The surface this nanobody covered, on a CHORD domain-containing protein from Hexapoda, was a largely hydrophobic patch where a short helix met neighbouring strands. Aromatic rings, a leucine and a proline lay there alongside the long side chains of a lysine and an arginine.

The target sequence: MPTMVVCYNRGCGQSFDPQNNNEDCVHHPGVPFFHDAYKGWSCCNKKSVDFTEFLNIKGCTRGLHSNEKPPEPEKRKEDSSLTEDARLRQR

The starting nanobody: QVQLVESGGGLVQPGGSLRLSCAASGFTISNANLAWFRQAPGKEREGVSWLLPLIGFITYVDSVKDRFTISRHNANNTVYLQMNMLKPEDTAIYYCAAGIYHYSGGTRDATLYWGQGTQVTVSS

Here is the predicted structure of the unmutated complex.
């Protein structure tokens, strides 16, 4: 079984082989925003009111996949079972 | 087969707490786009909380901020919603949802899968 890792480029999420990486990663270099029922991306200002449509907003940038996780936002010091805190502010 | 099964709902007094669980099968939640929705009687279904682990993004609708916490336990393939300081207006059927990307023919599209829901009732 080849070693597959997850792509952490926002909006991609594909599994890829880091030894056979290619430029088929279509992603968003910006950050997501959820504001006034709109869900969108800061890098291209594409947005939707529907969560499924938001998930299907195509990336505005093409490049190589990356397995480097983005920096985790500061979170409430608590739940060891949580992954990230929602305090990733919409501001 | 993708399946989401919610549990943990019930009747609770105002100010109380509940923890909802959503057991997932047919996919691994570690890379999935996860959400909780709710539908109160006579109202449209609304998003409550979102957890998008691949982009490090968690957020909540304003009405539940600081009271609800979405989380997950990847080893058990389970998503949670901890609900504290419950109010009568939180009364609803709560649905777990997962957005899963499917790769077919060079195209990537997300499909949103839903659980059957669990009833939460906040009443004296």
């Amino acid at each position: 079984m080849p070693t597959m890792v997850v792509c952490y480029n926002r909006g991609c999420g594909q599994s890829f082989d880091p030894q056979n990486n290619n430029e088929d990663c279509v992603h968003h270099p910006g950050v997501p925003f959820f504001h006034d029922a709109y869900k969108g991306w800061s890098c291209c200002n594409k947005k939707s009111v529907d969560f499924t449509e938001f998930l299907n907003i195509k990336g505005c940038t093409r490049g190589l996949h990356s397995n480097e996780k983005p920096p985790e936002p500061e979170k409430r010091k608590e739940d060891s079972s949580l992954t990230e805190d929602a305090r990733l502010r919409q501001r | 087969q993708v399946q989401l099964v919610e549990s943990g709902g019930g009747l609770v007094q105002p100010g109380g707490s509940l923890r909802l669980s959503c057991a997932a099968s047919g996919f691994t939640i570690s890379n999935a786009n996860l959400a909780w929705f709710r539908q109160a009687p006579g109202k449209e279904r609304e998003g409550v909380s979102w957890l998008l682990p691949l982009i490090g993004f968690i957020t909540y609708v304003d009405s539940v901020k600081d009271r609800f916490t979405i989380s997950r336990h990847n080893a058990n393939n389970t998503v949670y919603l901890q609900m504290n300081m419950l109010k009568p207006e939180d009364t609803a059927i709560y649905y777990c949802a997962a957005g899963i990307y499917h790769y077919s023919g060079g195209t990537r599209d997300a499909t949103l899968y839903w659980g059957q829901g669990t009833q939460v009732t906040v009443s004296s």

None of these binders was made or tested; all structures and binding outcomes were computed. Residues are numbered sequentially along each chain, without an antibody numbering scheme.

At the start, binder residues A35, F37, W50, L52 and L112 gathered around the target's helical F51, while binder N33, Y101 and A110 met target L55. The second of the nanobody's binding loops, CDR2, also covered target Y8, R10, P32, F34, K39 and W41. Each trial mutated the best design so far, called the working design, and was compared with it.

## Trial 1: I58F

Predicted affinity following I58F, in CDR2, turned out about the same. The isoleucine had no steady partner, whereas phenylalanine reached target P73, and a shift in pose brought binder R108 against target G11. The added contact earned no clear benefit, and the mutation was dropped.

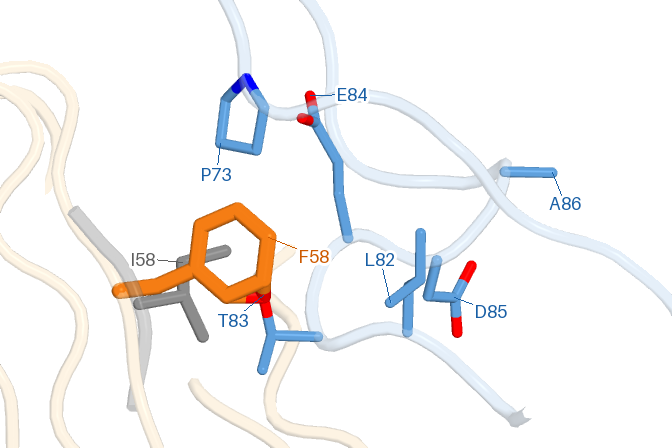
I58F, with the old side chain in gray, the new one in orange, and target residues including P73, T83 and D85 in blue. Each close-up shows one of several predicted models, with close polar atoms joined by dashes; the text counts only contacts that most of the models share.

## Trial 2: I58T

Under I58T, the modelled affinity hardly moved. The small, polar threonine made no lasting target contact either, although binder R108 again settled against target G11. Position 58 seemed tolerant of quite different side chains, and isoleucine stayed.

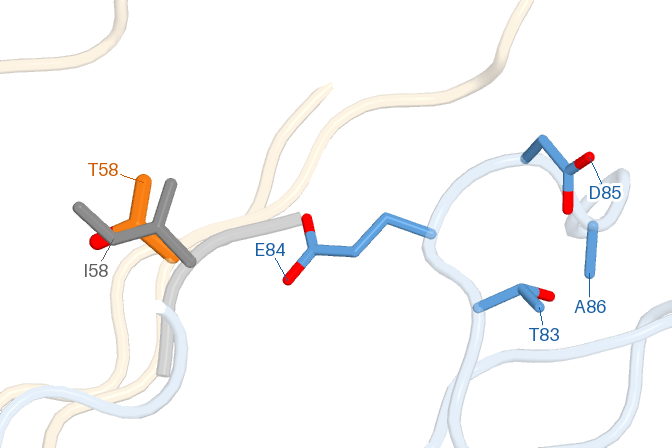
I58T beside target T83, E84, D85 and A86.

## Trial 3: I55L

In the model, I55L in CDR2 appeared to leave the nanobody better at binding, and it became the working design. Both isomers packed against target R10, P32 and W41. The pose shifted and binder R108 met target G11, but that had happened before without benefit. Leucine branches farther from the backbone and may have fitted this pocket more comfortably, though the contacts alone did not explain the gain.

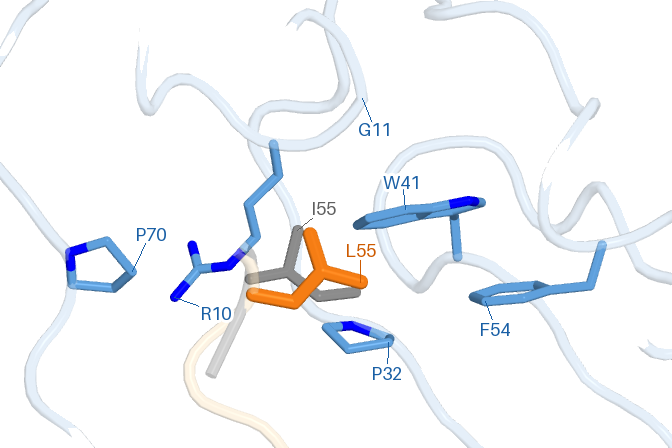
I55L among target R10, P32, W41 and F54.

## Trial 4: L55G

Computed affinity following L55G turned out far lower, so leucine was retained. The variant could not be placed reliably on the target. Glycine removed the side chain that had rested against target R10, P32 and W41, probably emptying the pocket and loosening the loop.

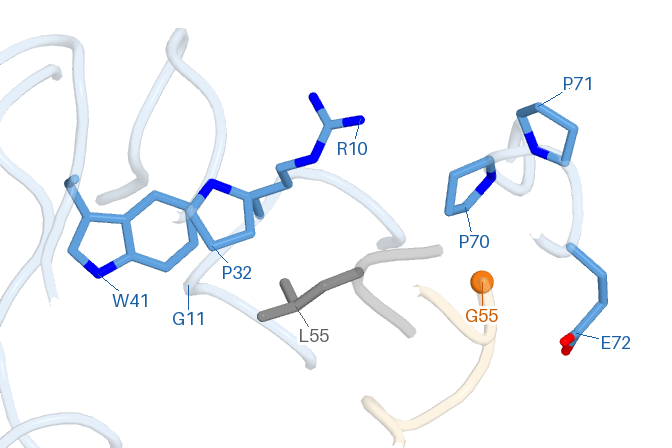
L55G laid onto the earlier design's pose, near target R10, P32 and W41.

## Trial 5: R108N

Under R108N, in CDR3, predicted affinity moved downward. Arginine had hydrogen-bonded to the backbone of target G11 and C12 and packed against G11; the shorter asparagine kept only the bond to C12. The shifted pose added contacts elsewhere, including a salt bridge from binder D109 to target K58, but these apparently could not compensate. Arginine stayed.

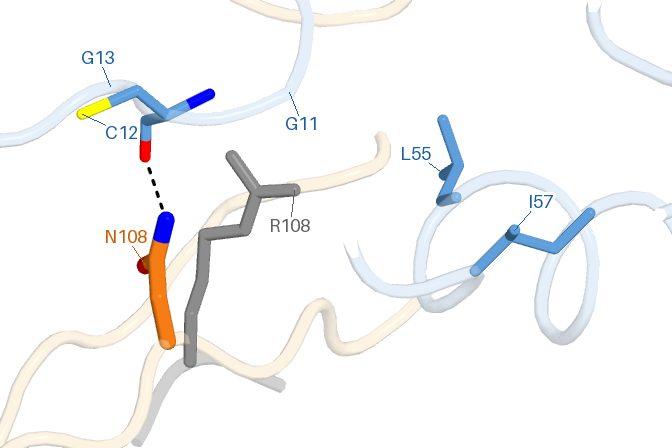
R108N beside target G11, C12 and G13.

## Trial 6: I58T+Y101W

In the model, I58T+Y101W left the nanobody no better or worse at binding, and neither mutation was kept. Threonine largely gave up the contact that binder I58 by then made with target P73. In CDR3, tryptophan did what tyrosine had done, lying against target L55 and hydrogen-bonding to its backbone, so the larger ring found no new partner.

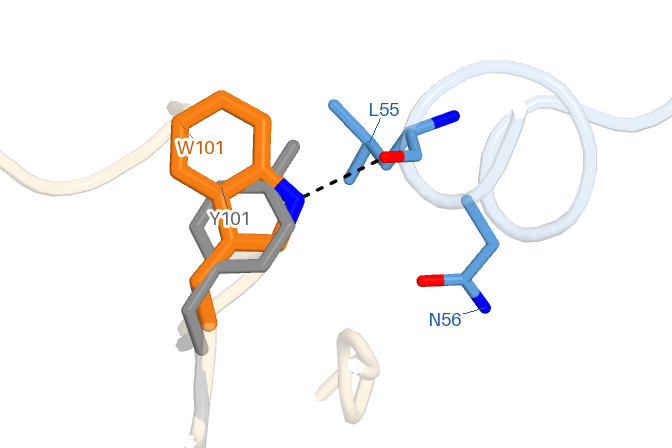
Y101W beside target L55 and N56.

## Trial 7: G56W

Predicted affinity following G56W, in CDR2, turned out essentially unchanged, and the working design kept its glycine. That residue had only grazed target P71 and P73, whereas tryptophan lay against target Y8, R10, K69 and P70 and hydrogen-bonded to the Y8 backbone.

Its neighbours rearranged as the pose shifted. Binder L54 lost target Y8, and binder L55 traded its packing against target R10 and P32 for a backbone hydrogen bond to R10 and contact with target F54. Gains and losses may have cancelled.

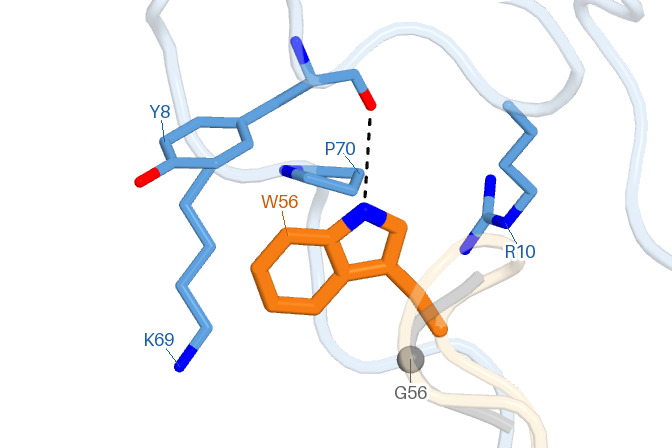
G56W with target Y8, R10, K69 and P70, the old binder laid onto the new pose.

## Trial 8: T59L

Under T59L, in CDR2, modelled affinity fell sharply, and the mutation was discarded. Threonine had rested on F34, in a target strand. No dependable pose emerged for the variant, so the cause was uncertain, but leucine may have been too bulky there despite being a natural partner for an aromatic ring.

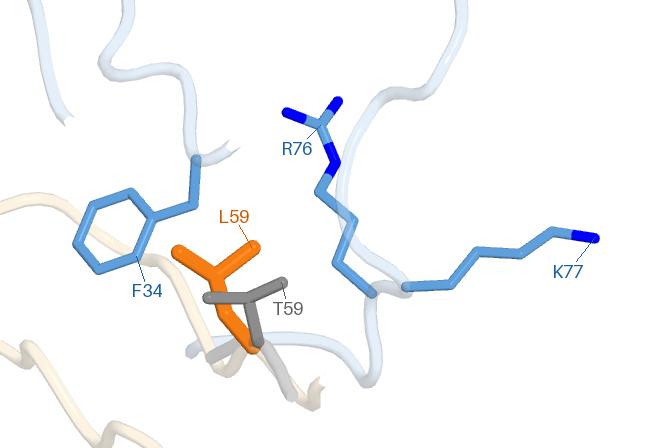
T59L near target F34, R76 and K77.

## Trial 9: R108T

In the model, R108T appeared to make the nanobody worse at binding, and it was set aside. Like asparagine, threonine preserved the hydrogen bond to the target's C12 backbone but lost hold of G11. Together, these substitutions suggested that polarity was not enough and that this stretch of backbone favored arginine's reach.

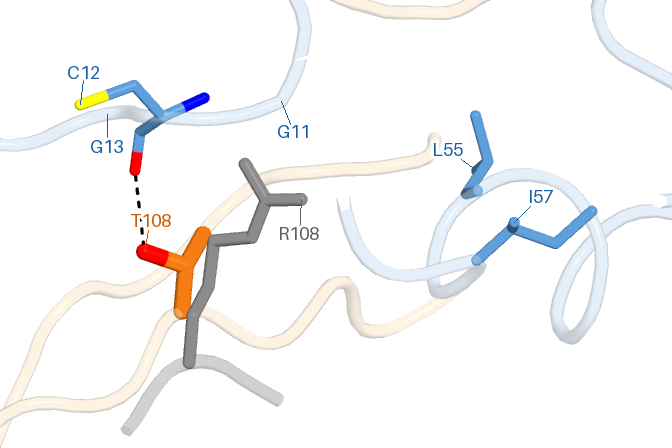
R108T beside target G11, C12 and G13.

## Trial 10: L55V

Computed affinity following L55V turned out lower, so leucine remained. Valine still touched target R10 and P32 but no longer reached W41. Losing that aromatic surface plausibly cost more than the shifted pose recovered by bringing binder L52 against target F54.

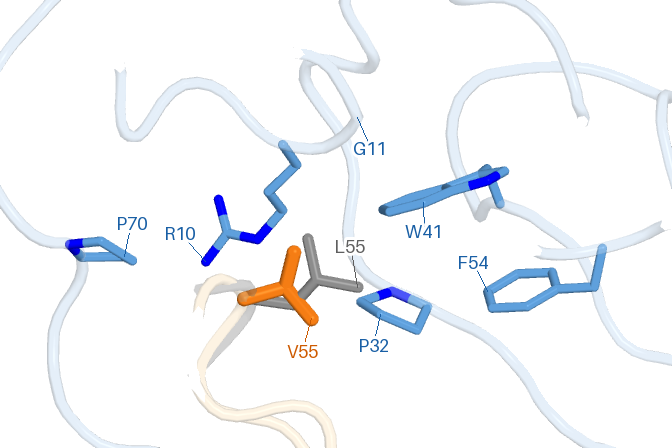
L55V among target R10, P32, W41 and F54.

## Trial 11: N33E+G106R

Under N33E+G106R, predicted affinity moved upward, and both mutations entered the working design. In CDR1, glutamate packed against target L55 as asparagine had. In CDR3, where glycine had lacked a stable contact, R106 formed a salt bridge with target D24 and used its backbone to hydrogen-bond to target Q14.

The pose also shifted. Binder L55 gained a backbone hydrogen bond to target R10 and contact with target F54, while binder A35, L54 and Y101 gave up interactions. The new charge pair was a plausible source of the gain, but neither mutation was tried alone.

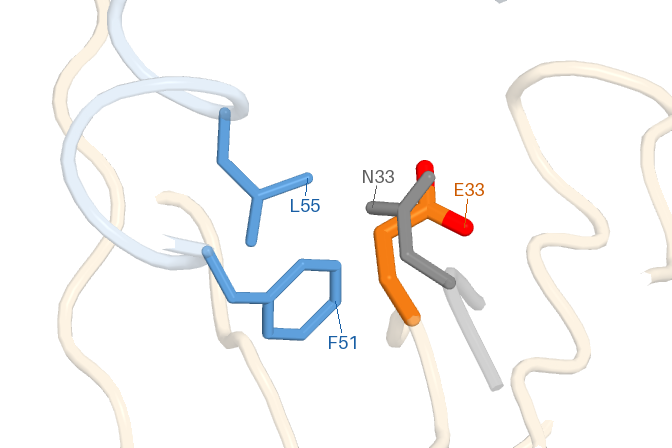
N33E beside target F51 and L55.

## Trial 12: A110R

In the model, A110R in CDR3 left the nanobody far worse at binding, and it was rejected. Alanine had nestled against L55 on the target helix, with its backbone hydrogen-bonded to target N56. The variant had no trustworthy pose to inspect, but a long, charged side chain probably could not fit that close approach.

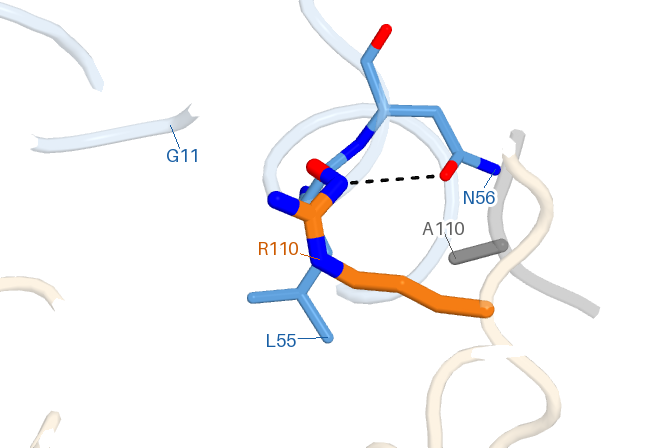
A110R near target G11, L55 and N56.

## Trial 13: L55W+T107L

Predicted affinity following L55W+T107L turned out much lower, and the pair was dropped. Tryptophan still met target R10, P32 and W41 and added G11, but lost leucine's contact with target F54 and its backbone hydrogen bond to R10. In CDR3, T107 had brushed target Q14, whereas L107 found no steady partner, and neighbouring R106 lost its bond to Q14. An overfilled pocket, a disturbed CDR3 or both could have been responsible.

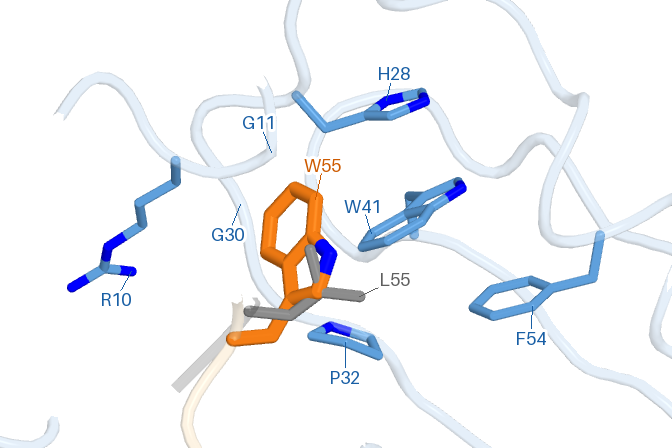
L55W among target R10, G11, P32, W41 and F54.

## Trial 14: L54F+A110S

Under L54F+A110S, computed affinity dropped steeply, and neither mutation was carried forward. Binder L54, in CDR2, had only skimmed target R10, while A110 had sat against target L55 and N56. With no reliable pose for the variant, the contacts offered no explanation. The A110R result made position 110 a suspect, but the added phenylalanine could also have done the damage.

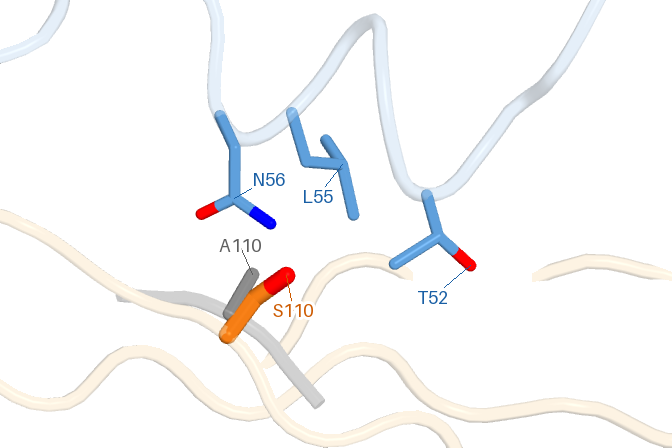
A110S laid onto the earlier design's pose, near target T52, L55 and N56.

## Trial 15: T59P+Y103F

In the model, T59P+Y103F appeared to weaken binding, so the working design stood. Proline maintained threonine's contact with target F34, and in CDR3 phenylalanine kept tyrosine's contact with target G13 while adding Q14. Despite other new contacts, binder L55 came away from the side of target R10 and from P32, and binder R106 lost its bond to target Q14. Proline may have strained CDR2, but its effect could not be separated from the loss of the tyrosine hydroxyl.

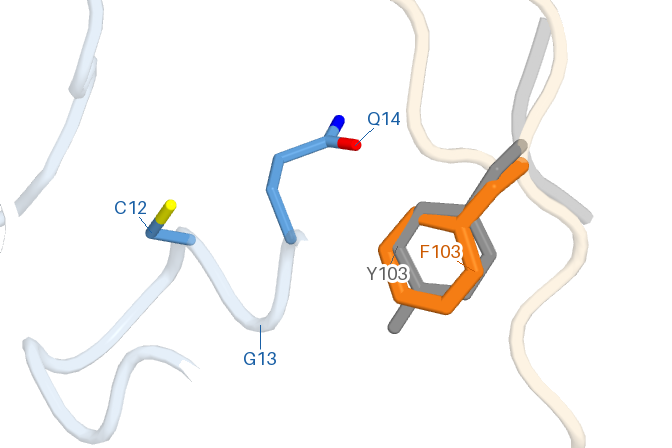
Y103F beside target C12, G13 and Q14.

## Trial 16: L55V

Modelled affinity following L55V, now alongside E33 and R106, turned out lower, and leucine was kept. This time valine held target P32 and W41 and the backbone hydrogen bond to R10, but lost packing against target R10 and F54. Binder R106 also let go of target Q14. Although the details differed from trial 10, valine seemed too short to span the pocket in either setting.

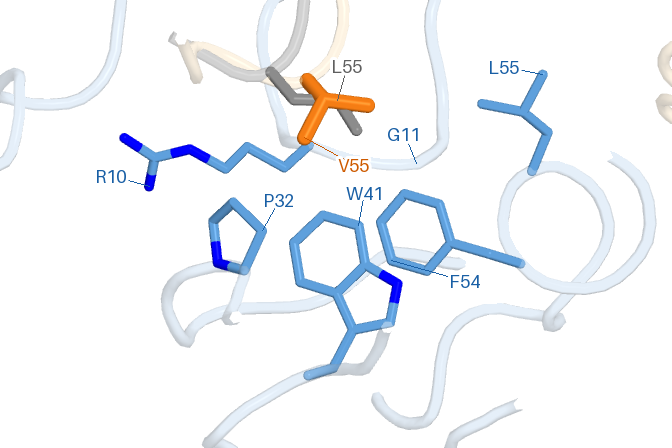
L55V with target R10, P32, W41 and F54.

## Trial 17: G56W

Under G56W, now also alongside E33 and R106, predicted affinity moved upward, and the mutation joined the working design. Glycine had made only glancing contact with target E72 and P73; tryptophan spread across target Y8, R10, K69, P70 and L88. In the shifted pose, binder framework residue R72 formed a salt bridge with target D85, and binder T107 and R108 gained hydrogen bonds to target Q14 and C12, respectively.

The same mutation had made little difference in trial 7. The intervening N33E+G106R may have seated the nanobody so that the large ring could add contact at less cost to its neighbours.

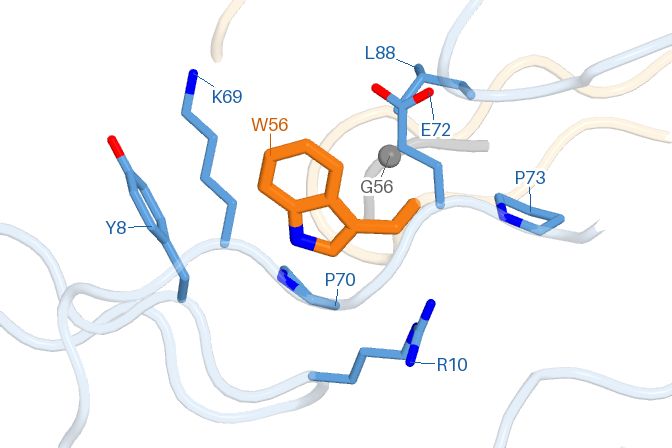
G56W among target Y8, R10, K69, P70 and L88.

## The final design

The best design overall carried N33E+I55L+G56W+G106R. It was predicted to bind far better than the starting nanobody, with a confidently modelled interface.

Its sequence: QVQLVESGGGLVQPGGSLRLSCAASGFTISNAELAWFRQAPGKEREGVSWLLPLLWFITYVDSVKDRFTISRHNANNTVYLQMNMLKPEDTAIYYCAAGIYHYSGRTRDATLYWGQGTQVTVSS

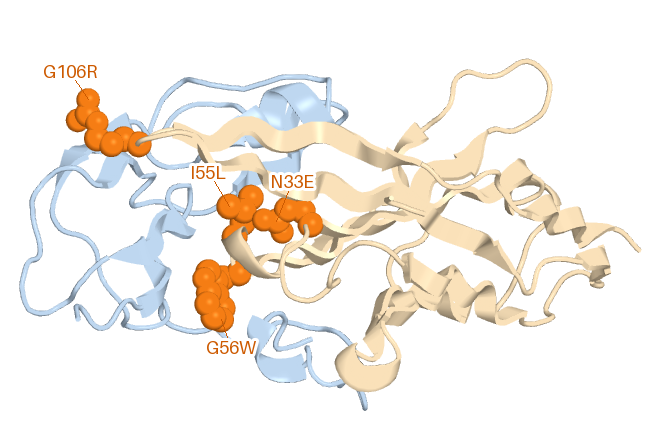
The whole final complex, with the target in pale blue, the binder in pale orange and the side chains that differ from the start as orange spheres.

## What this target wants

The predictions favored a hydrophobic core with polar contacts beside it. Binder A35, F37, W50, L52 and L112 surrounded target F51, while binder W50, F57 and T59 covered target F34, although of these only T59 was varied. In CDR2, leucine suited position 55 better than isoleucine, valine or glycine. Tryptophan helped at position 56, but only once E33 and R106 were present.

In CDR3, the models preferred arginine at 108, reaching the backbone of target G11 and C12, and a small alanine at 110 against the target helix. E33 and R106 were supported only as a pair. In the final pose, R106 touched target D24 without the earlier salt bridge and lay near the like-charged target R62, so its charge was not clearly an asset.

The predictions argued against shrinking binder position 55, putting short polar residues at 108, or placing leucine at 59 or arginine at 110. They also disfavored L55W+T107L, L54F+A110S and T59P+Y103F as pairs. Positions 58 and 101 tolerated the changes tried, but offered no predicted gain.